Student: The target is 7,8-dihydroneopterin aldolase from Spiribacter.

Target sequence: MDTVFLQGLELRAVIGVHDWERAFAQRLRVDLRLSVDTAPAARSDALEDAVDYARLAEALTRTAAESSYQLIETLADRLAMQALDNPAVQRVQLTLHKPGAVPAAQGVGVTIERSQQEAL

Starting minibinder: SEEAEVRGLKAFLEMLQKHIAKKFTKATVQQLLAFYQGQLKINEEAPEKKQGVIQAIRDIIAFLEKYLKENQ

A model of the two together, with the target as the first chain:
Amino acid sequence: MDTVFLQGLELRAVIGVHDWERAFAQRLRVDLRLSVDTAPAARSDALEDAVDYARLAEALTRTAAESSYQLIETLADRLAMQALDNPAVQRVQLTLHKPGAVPAAQGVGVTIERSQQEAL
Amino acid sequence: SEEAEVRGLKAFLEMLQKHIAKKFTKATVQQLLAFYQGQLKINEEAPEKKQGVIQAIRDIIAFLEKYLKENQ
Repeated sequence: MDTVFLQGLELRAVIGVHDWERAFAQRLRVDLRLSVDTAPAARSDALEDAVDYARLAEALTRTAAESSYQLIETLADRLAMQALDNPAVQRVQLTLHKPGAVPAAQGVGVTIERSQQEAL
Repeated sequence: SEEAEVRGLKAFLEMLQKHIAKKFTKATVQQLLAFYQGQLKINEEAPEKKQGVIQAIRDIIAFLEKYLKENQ
């Protein structure tokens, strides 16, 4: 199974439990790895046969900007499920980075995997 | 939007100016200062800088630093 990936996608979202966290949208970073079969796109050279990663990035950016979850796990799950809205994507691995959440660390994050079977 | 984020940050600063001594301990104010110092760095390092957000964060930091200095 081939992989299409999006590395270092910058998002902004209201995220966290504290009032001071919820006053503005924090910068987050997402890495995505999408399990797809790329042979149809390679044969046709047609965009409709490929994962439109630019449109996906736009959609994820919009979803994050409109969200206000408390937990990064919840936002990560929502974004991963959105990637699976495309039935050609059989599995997604998504890492969500929240820099600055723990002063002693460069950031915290979560890595999740979801498949079409789990999205049901 | 940048405008909505600036409005939220300004509203939070206004709340601090009115209520910080009642709502927050010194330890929490120190944590809040550390949080906004980190957020300033993150926003200053962004490829597309939101100058209004950066300035609003700086204003919060300046208030917190002054408060801690005056209450130590």

Tutor: Every structure and effect here is computed rather than measured.

Student: What does Phe12→Trp do in the binder's first helix?

Tutor: It is predicted to be tolerated, with no real gain, so the starting design remains the baseline. Phe12 rests against the target's Trp20. The mutant cannot be placed reliably on the target, so the larger ring's contacts are unknown.

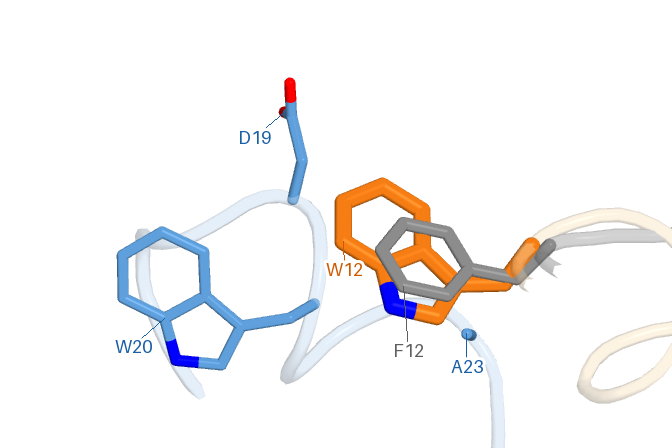
Phe12→Trp near target Asp19, Trp20 and Ala23, with the old side chain gray, the new one orange and target residues blue. Only one of the repeated predictions is pictured each time, with dashes for its possible hydrogen bonds; only those that persist from model to model count as bonds in the text.

Student: And Phe35→Val, in the second helix?

Tutor: That comes out behind in the prediction, and Phe35 stays. Its ring touches target Trp20, Glu21, Phe24 and Gln26. Valine is probably too small to span that patch, though the mutant's placement is uncertain.

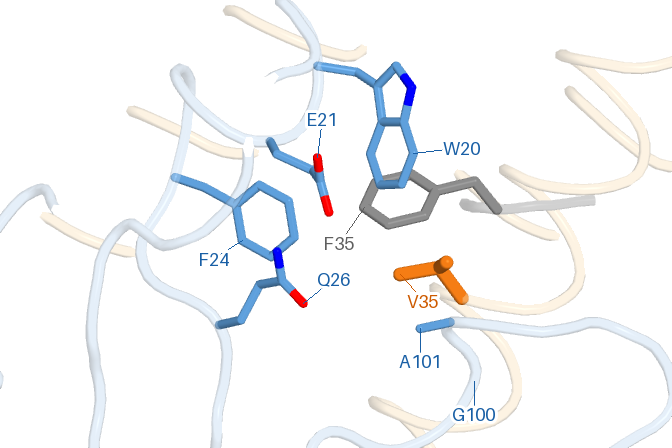
Phe35→Val among target Trp20, Glu21, Phe24 and Gln26.

Student: What about Glu5→Arg, Tyr36→Trp and Glu45→Pro together?

Tutor: The combination is predicted to be damaging and is dropped. In the baseline, Glu5 forms a salt bridge with target Arg12, Tyr36 hydrogen-bonds to the backbone of target Trp20, and Glu45 grazes target Arg27. Charge repulsion, a lost hydroxyl or proline in a helix could each hurt, but there is no dependable model of this complex and no change is isolated.

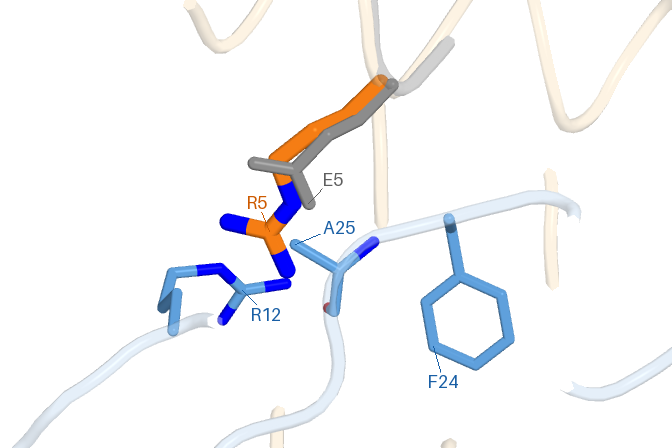
Glu5→Arg laid onto the baseline's pose, beside target Arg12, Phe24 and Ala25.

Student: How does Gln39→Tyr fare?

Tutor: It is a predicted loss, so glutamine remains. Gln39, in the second helix, lies against the target's Phe24. A bulky ring may crowd that spot, but how this mutant sits is unclear.

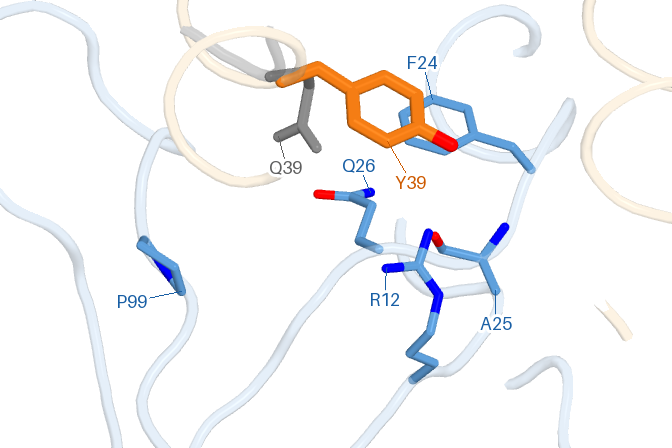
Gln39→Tyr overlaid on the baseline's pose, near target Phe24, Ala25 and Gln26.

Student: What happens with Glu5→Asp, in the first helix?

Tutor: This mutant is predicted to bind far more tightly and becomes the baseline. Asp5 gives up the salt bridge to target Arg12, still touches target Phe24 and Ala25, and adds a hydrogen bond to the Ala25 backbone. Binder Gln39 also gains one to target Gln26. The shorter acid seems to have the right reach for the target's backbone.

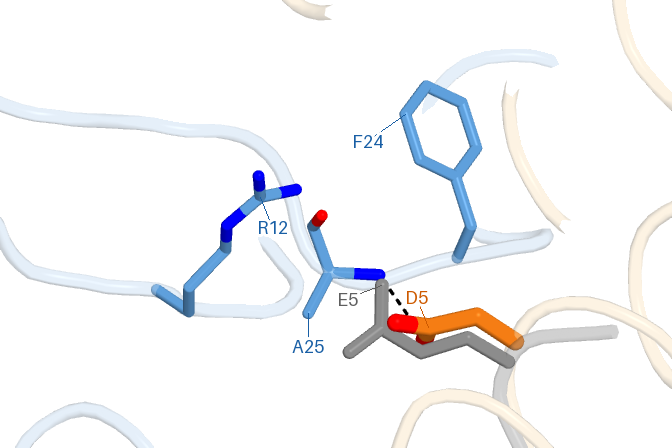
Glu5→Asp beside target Arg12, Phe24 and Ala25.

Student: And Phe24→Tyr, in the loop between the binder's helices?

Tutor: It comes out ahead in the prediction and is carried forward. The ring still meets target Trp20, while the new hydroxyl hydrogen-bonds to target Asp19. Binder Lys23 gains a salt bridge to that aspartate, and binder Tyr36 now touches target Phe24. A polar group may suit this spot better than a bare ring.

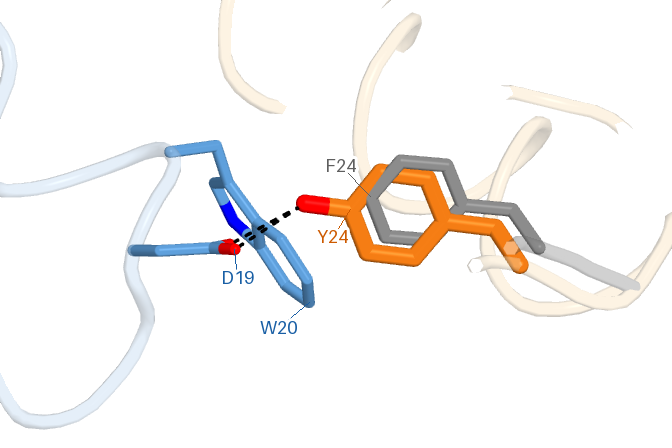
Binder Phe24→Tyr next to target Asp19 and Trp20.

Student: What does Leu9→Tyr do?

Tutor: It is predicted to destabilize the complex greatly, so Leu9 stays. Either side chain reaches target Phe24 from the first helix. With tyrosine, however, binder Asp5 loses its hold on target Phe24 and Ala25, backbone hydrogen bond included, and pairs with target Arg12 instead. The extra bulk may shift the helix, and new contacts elsewhere apparently cannot compensate.

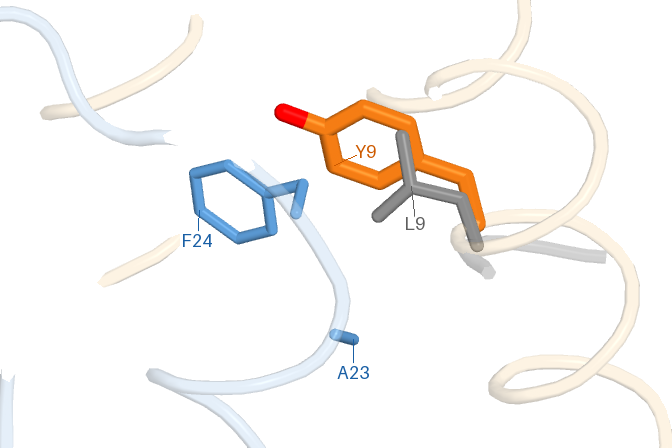
Leu9→Tyr by target Ala23 and Phe24.

Student: How about Phe35→Tyr?

Tutor: The mutant is predicted to bind more weakly and is set aside. Tyr35 keeps target Trp20 and Glu21 and hydrogen-bonds to target Gln26, but no longer touches target Phe24. Binder Lys50 also leaves target Arg12. Taken with valine, this suggests a site fitted to phenylalanine's size and nonpolar tip.

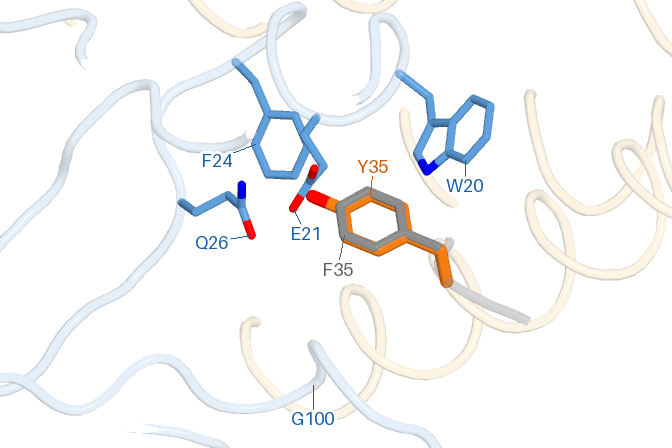
Phe35→Tyr among target Trp20, Glu21, Phe24 and Gln26.

Student: And Asp5→Phe?

Tutor: That is a large predicted loss, and Asp5 is retained. The ring lies against target Arg12 and Ala25, but cannot make aspartate's hydrogen bond to the Ala25 backbone. Contact with target Phe24 goes too, as does binder Lys50's with Arg12. Nonpolar bulk seems a poor substitute for a short polar anchor.

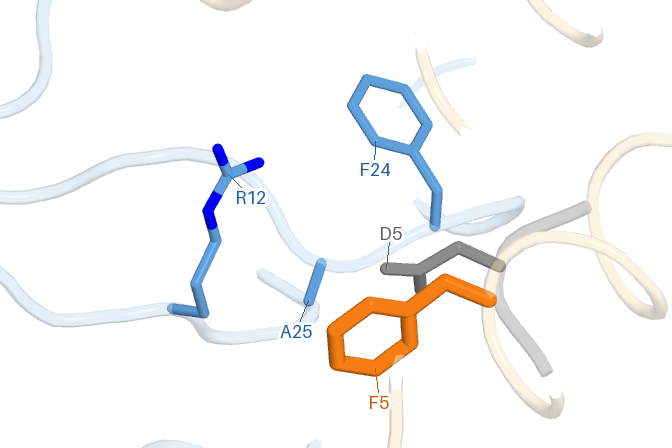
Asp5→Phe beside target Arg12, Phe24 and Ala25.

Student: What about Lys50→Glu, in the loop after the second helix?

Tutor: It is predicted to be advantageous and joins the baseline. Lysine puts a positive charge against target Arg12, whereas glutamate forms salt bridges with target Arg12 and Arg27. Around them, binder Asp5 pairs with Arg12, binder Asn43 moves its hydrogen bond from Arg12 to Arg27, and a backbone bond to Arg27 passes from binder Ile42 to Glu48. Relief of charge repulsion is a plausible cause.

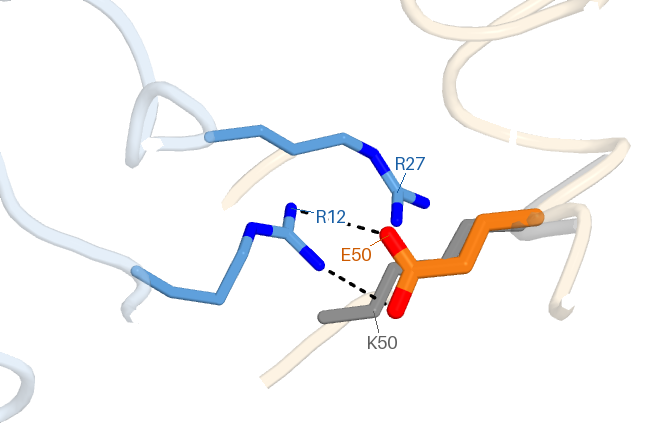
Lys50→Glu with target Arg12 and Arg27.

Student: How do Leu32→Ile, Gly38→Ala and Lys49→Pro do together?

Tutor: They are predicted to stabilize the complex, and all three are kept. In the second helix, Ile32 meets target Trp20 as leucine does, and Ala38 adds contact with target Gly100. In the loop, Pro49 just brushes target Arg27, where lysine has no lasting contact. Alanine may steady the helix and proline the loop, but no single change can take the credit.

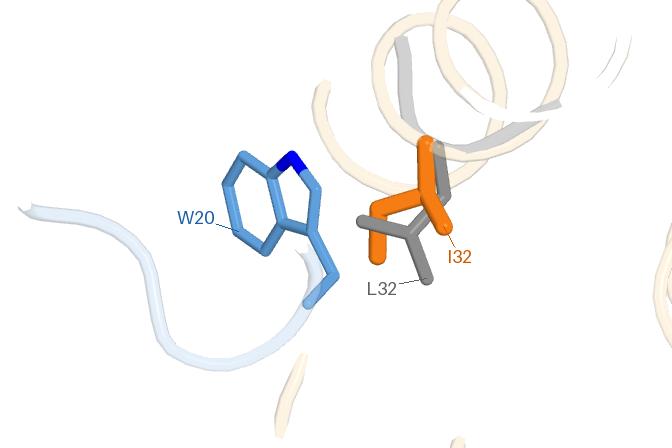
Leu32→Ile next to target Trp20.

Student: And Phe12→His, Tyr24→Phe and Ala46→Ile in one mutant?

Tutor: It falls far behind in the prediction, leaving the baseline as it is. His12 keeps target Trp20 and Ala23 and adds Asp19, while Ile46, like alanine, touches target Arg27. Binder Phe24 cannot hydrogen-bond to Asp19, binder Tyr36 loses target Phe24, and binder Glu48 loses its bond to Arg27, although Glu50 pairs with that arginine. Undoing the earlier tyrosine gain probably contributes, but the blame cannot be divided.

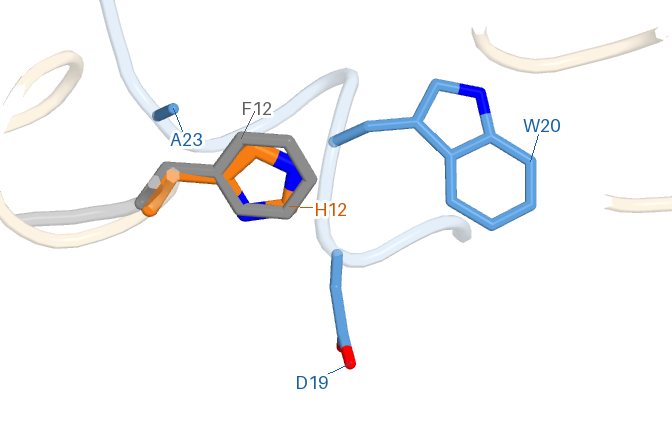
Phe12→His near target Asp19, Trp20 and Ala23.

Student: What does Glu50→Pro do?

Tutor: The prediction is essentially level, so Glu50 stays. In the current baseline its salt bridge is with target Arg12 alone. Proline gives that up and only skims target Arg27, and binder Glu48's backbone bond disappears. This suggests that removing lysine matters more than making the salt bridge.

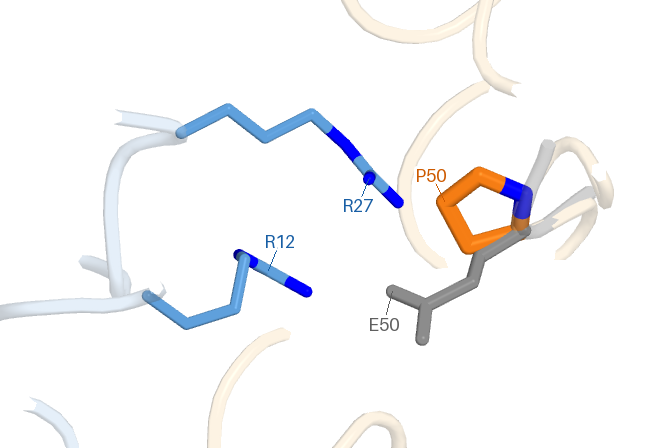
Glu50→Pro with target Arg12 and Arg27.

Student: What about Ile32→Arg, Ala34→Glu and Glu50→Leu?

Tutor: Together they are predicted to be damaging, and none is kept. Arg32 still meets target Trp20, and position 34 still hardly reaches target Pro103. Leu50 loses the salt bridge to target Arg12. Binder Tyr24 and Thr28 also come away from Trp20, and Tyr24 loses its bond to target Asp19. Disturbance around Trp20 may be responsible, though no change is isolated.

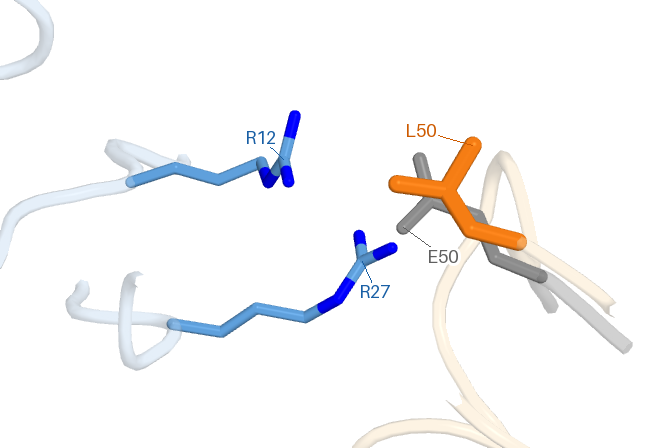
Glu50→Leu with target Arg12 and Arg27.

Student: How does Leu9→Pro fare?

Tutor: Weaker binding is predicted, so leucine remains. Pro9 still touches target Phe24, but binder Asp5 loses that ring, its salt bridge to target Arg12 and its bond to the target's Ala25 backbone. New contacts from binder Pro47 and Ile57 do not appear to compensate. Proline may distort the helix and, like tyrosine here, dislodge Asp5.

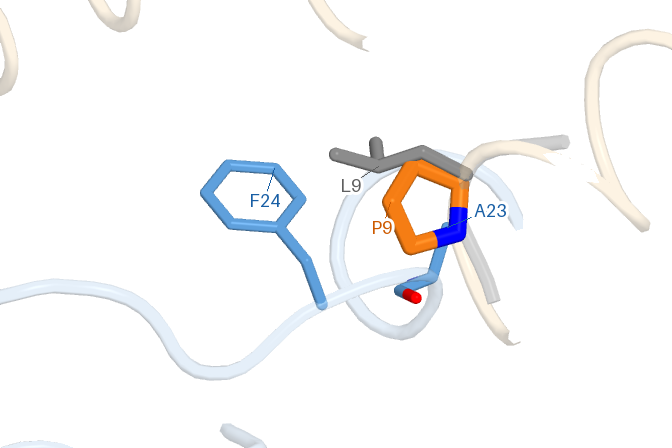
Leu9→Pro by target Ala23 and Phe24.

Student: And Tyr24→Ser?

Tutor: It is predicted to be tolerated, without an advantage, so Tyr24 stays. Serine gives up tyrosine's contacts with target Asp19 and Trp20, and binder Lys23 loses its salt bridge. The contacts do not explain why this costs so little.

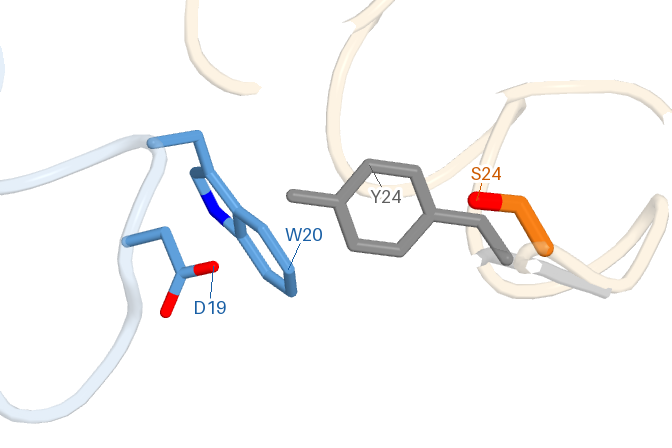
Tyr24→Ser next to target Asp19 and Trp20.

Student: Which design is best overall?

Tutor: The one carrying Glu5→Asp, Phe24→Tyr, Leu32→Ile, Gly38→Ala, Lys49→Pro and Lys50→Glu. It comes out far ahead of the start in the prediction, with a confidently modelled interface.

Final sequence: SEEADVRGLKAFLEMLQKHIAKKYTKATVQQILAFYQAQLKINEEAPEPEQGVIQAIRDIIAFLEKYLKENQ

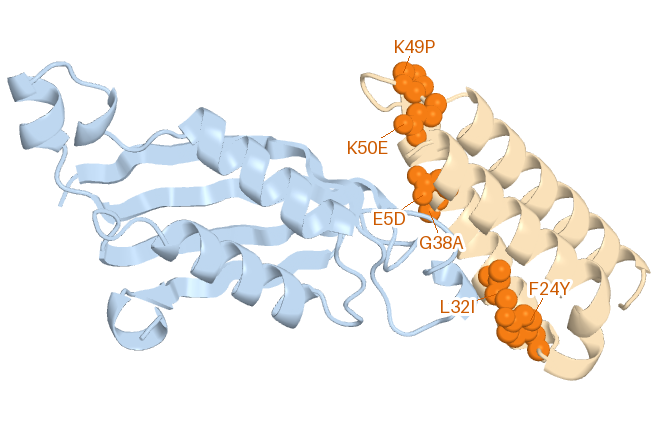
The whole final complex, with the target pale blue, the binder pale orange and side chains that differ from the start as orange spheres.

Student: So what does this target want from a binder?

Tutor: The predictions favor a well-fitted nonpolar surface over the target's Trp20 and Phe24, supplied by binder Leu9, Phe12, Ile32, Phe35 and Tyr36. Position 35 prefers phenylalanine to valine or tyrosine, position 9 prefers leucine to tyrosine or proline, and position 39 prefers glutamine to tyrosine. Position 12 tolerates tryptophan.

Around that patch, they favor aspartate at binder position 5, where it reaches the target's Ala25 backbone; longer glutamate and bulky phenylalanine do far worse. Binder position 24 does better with tyrosine than phenylalanine, though serine serves about as well as tyrosine. Facing target Arg12 and Arg27, position 50 accepts glutamate or proline, and lysine is best avoided. Finally, the predictions caution against changes that keep their own contact while costing a neighbor its hold, as both changes at position 9 do to Asp5.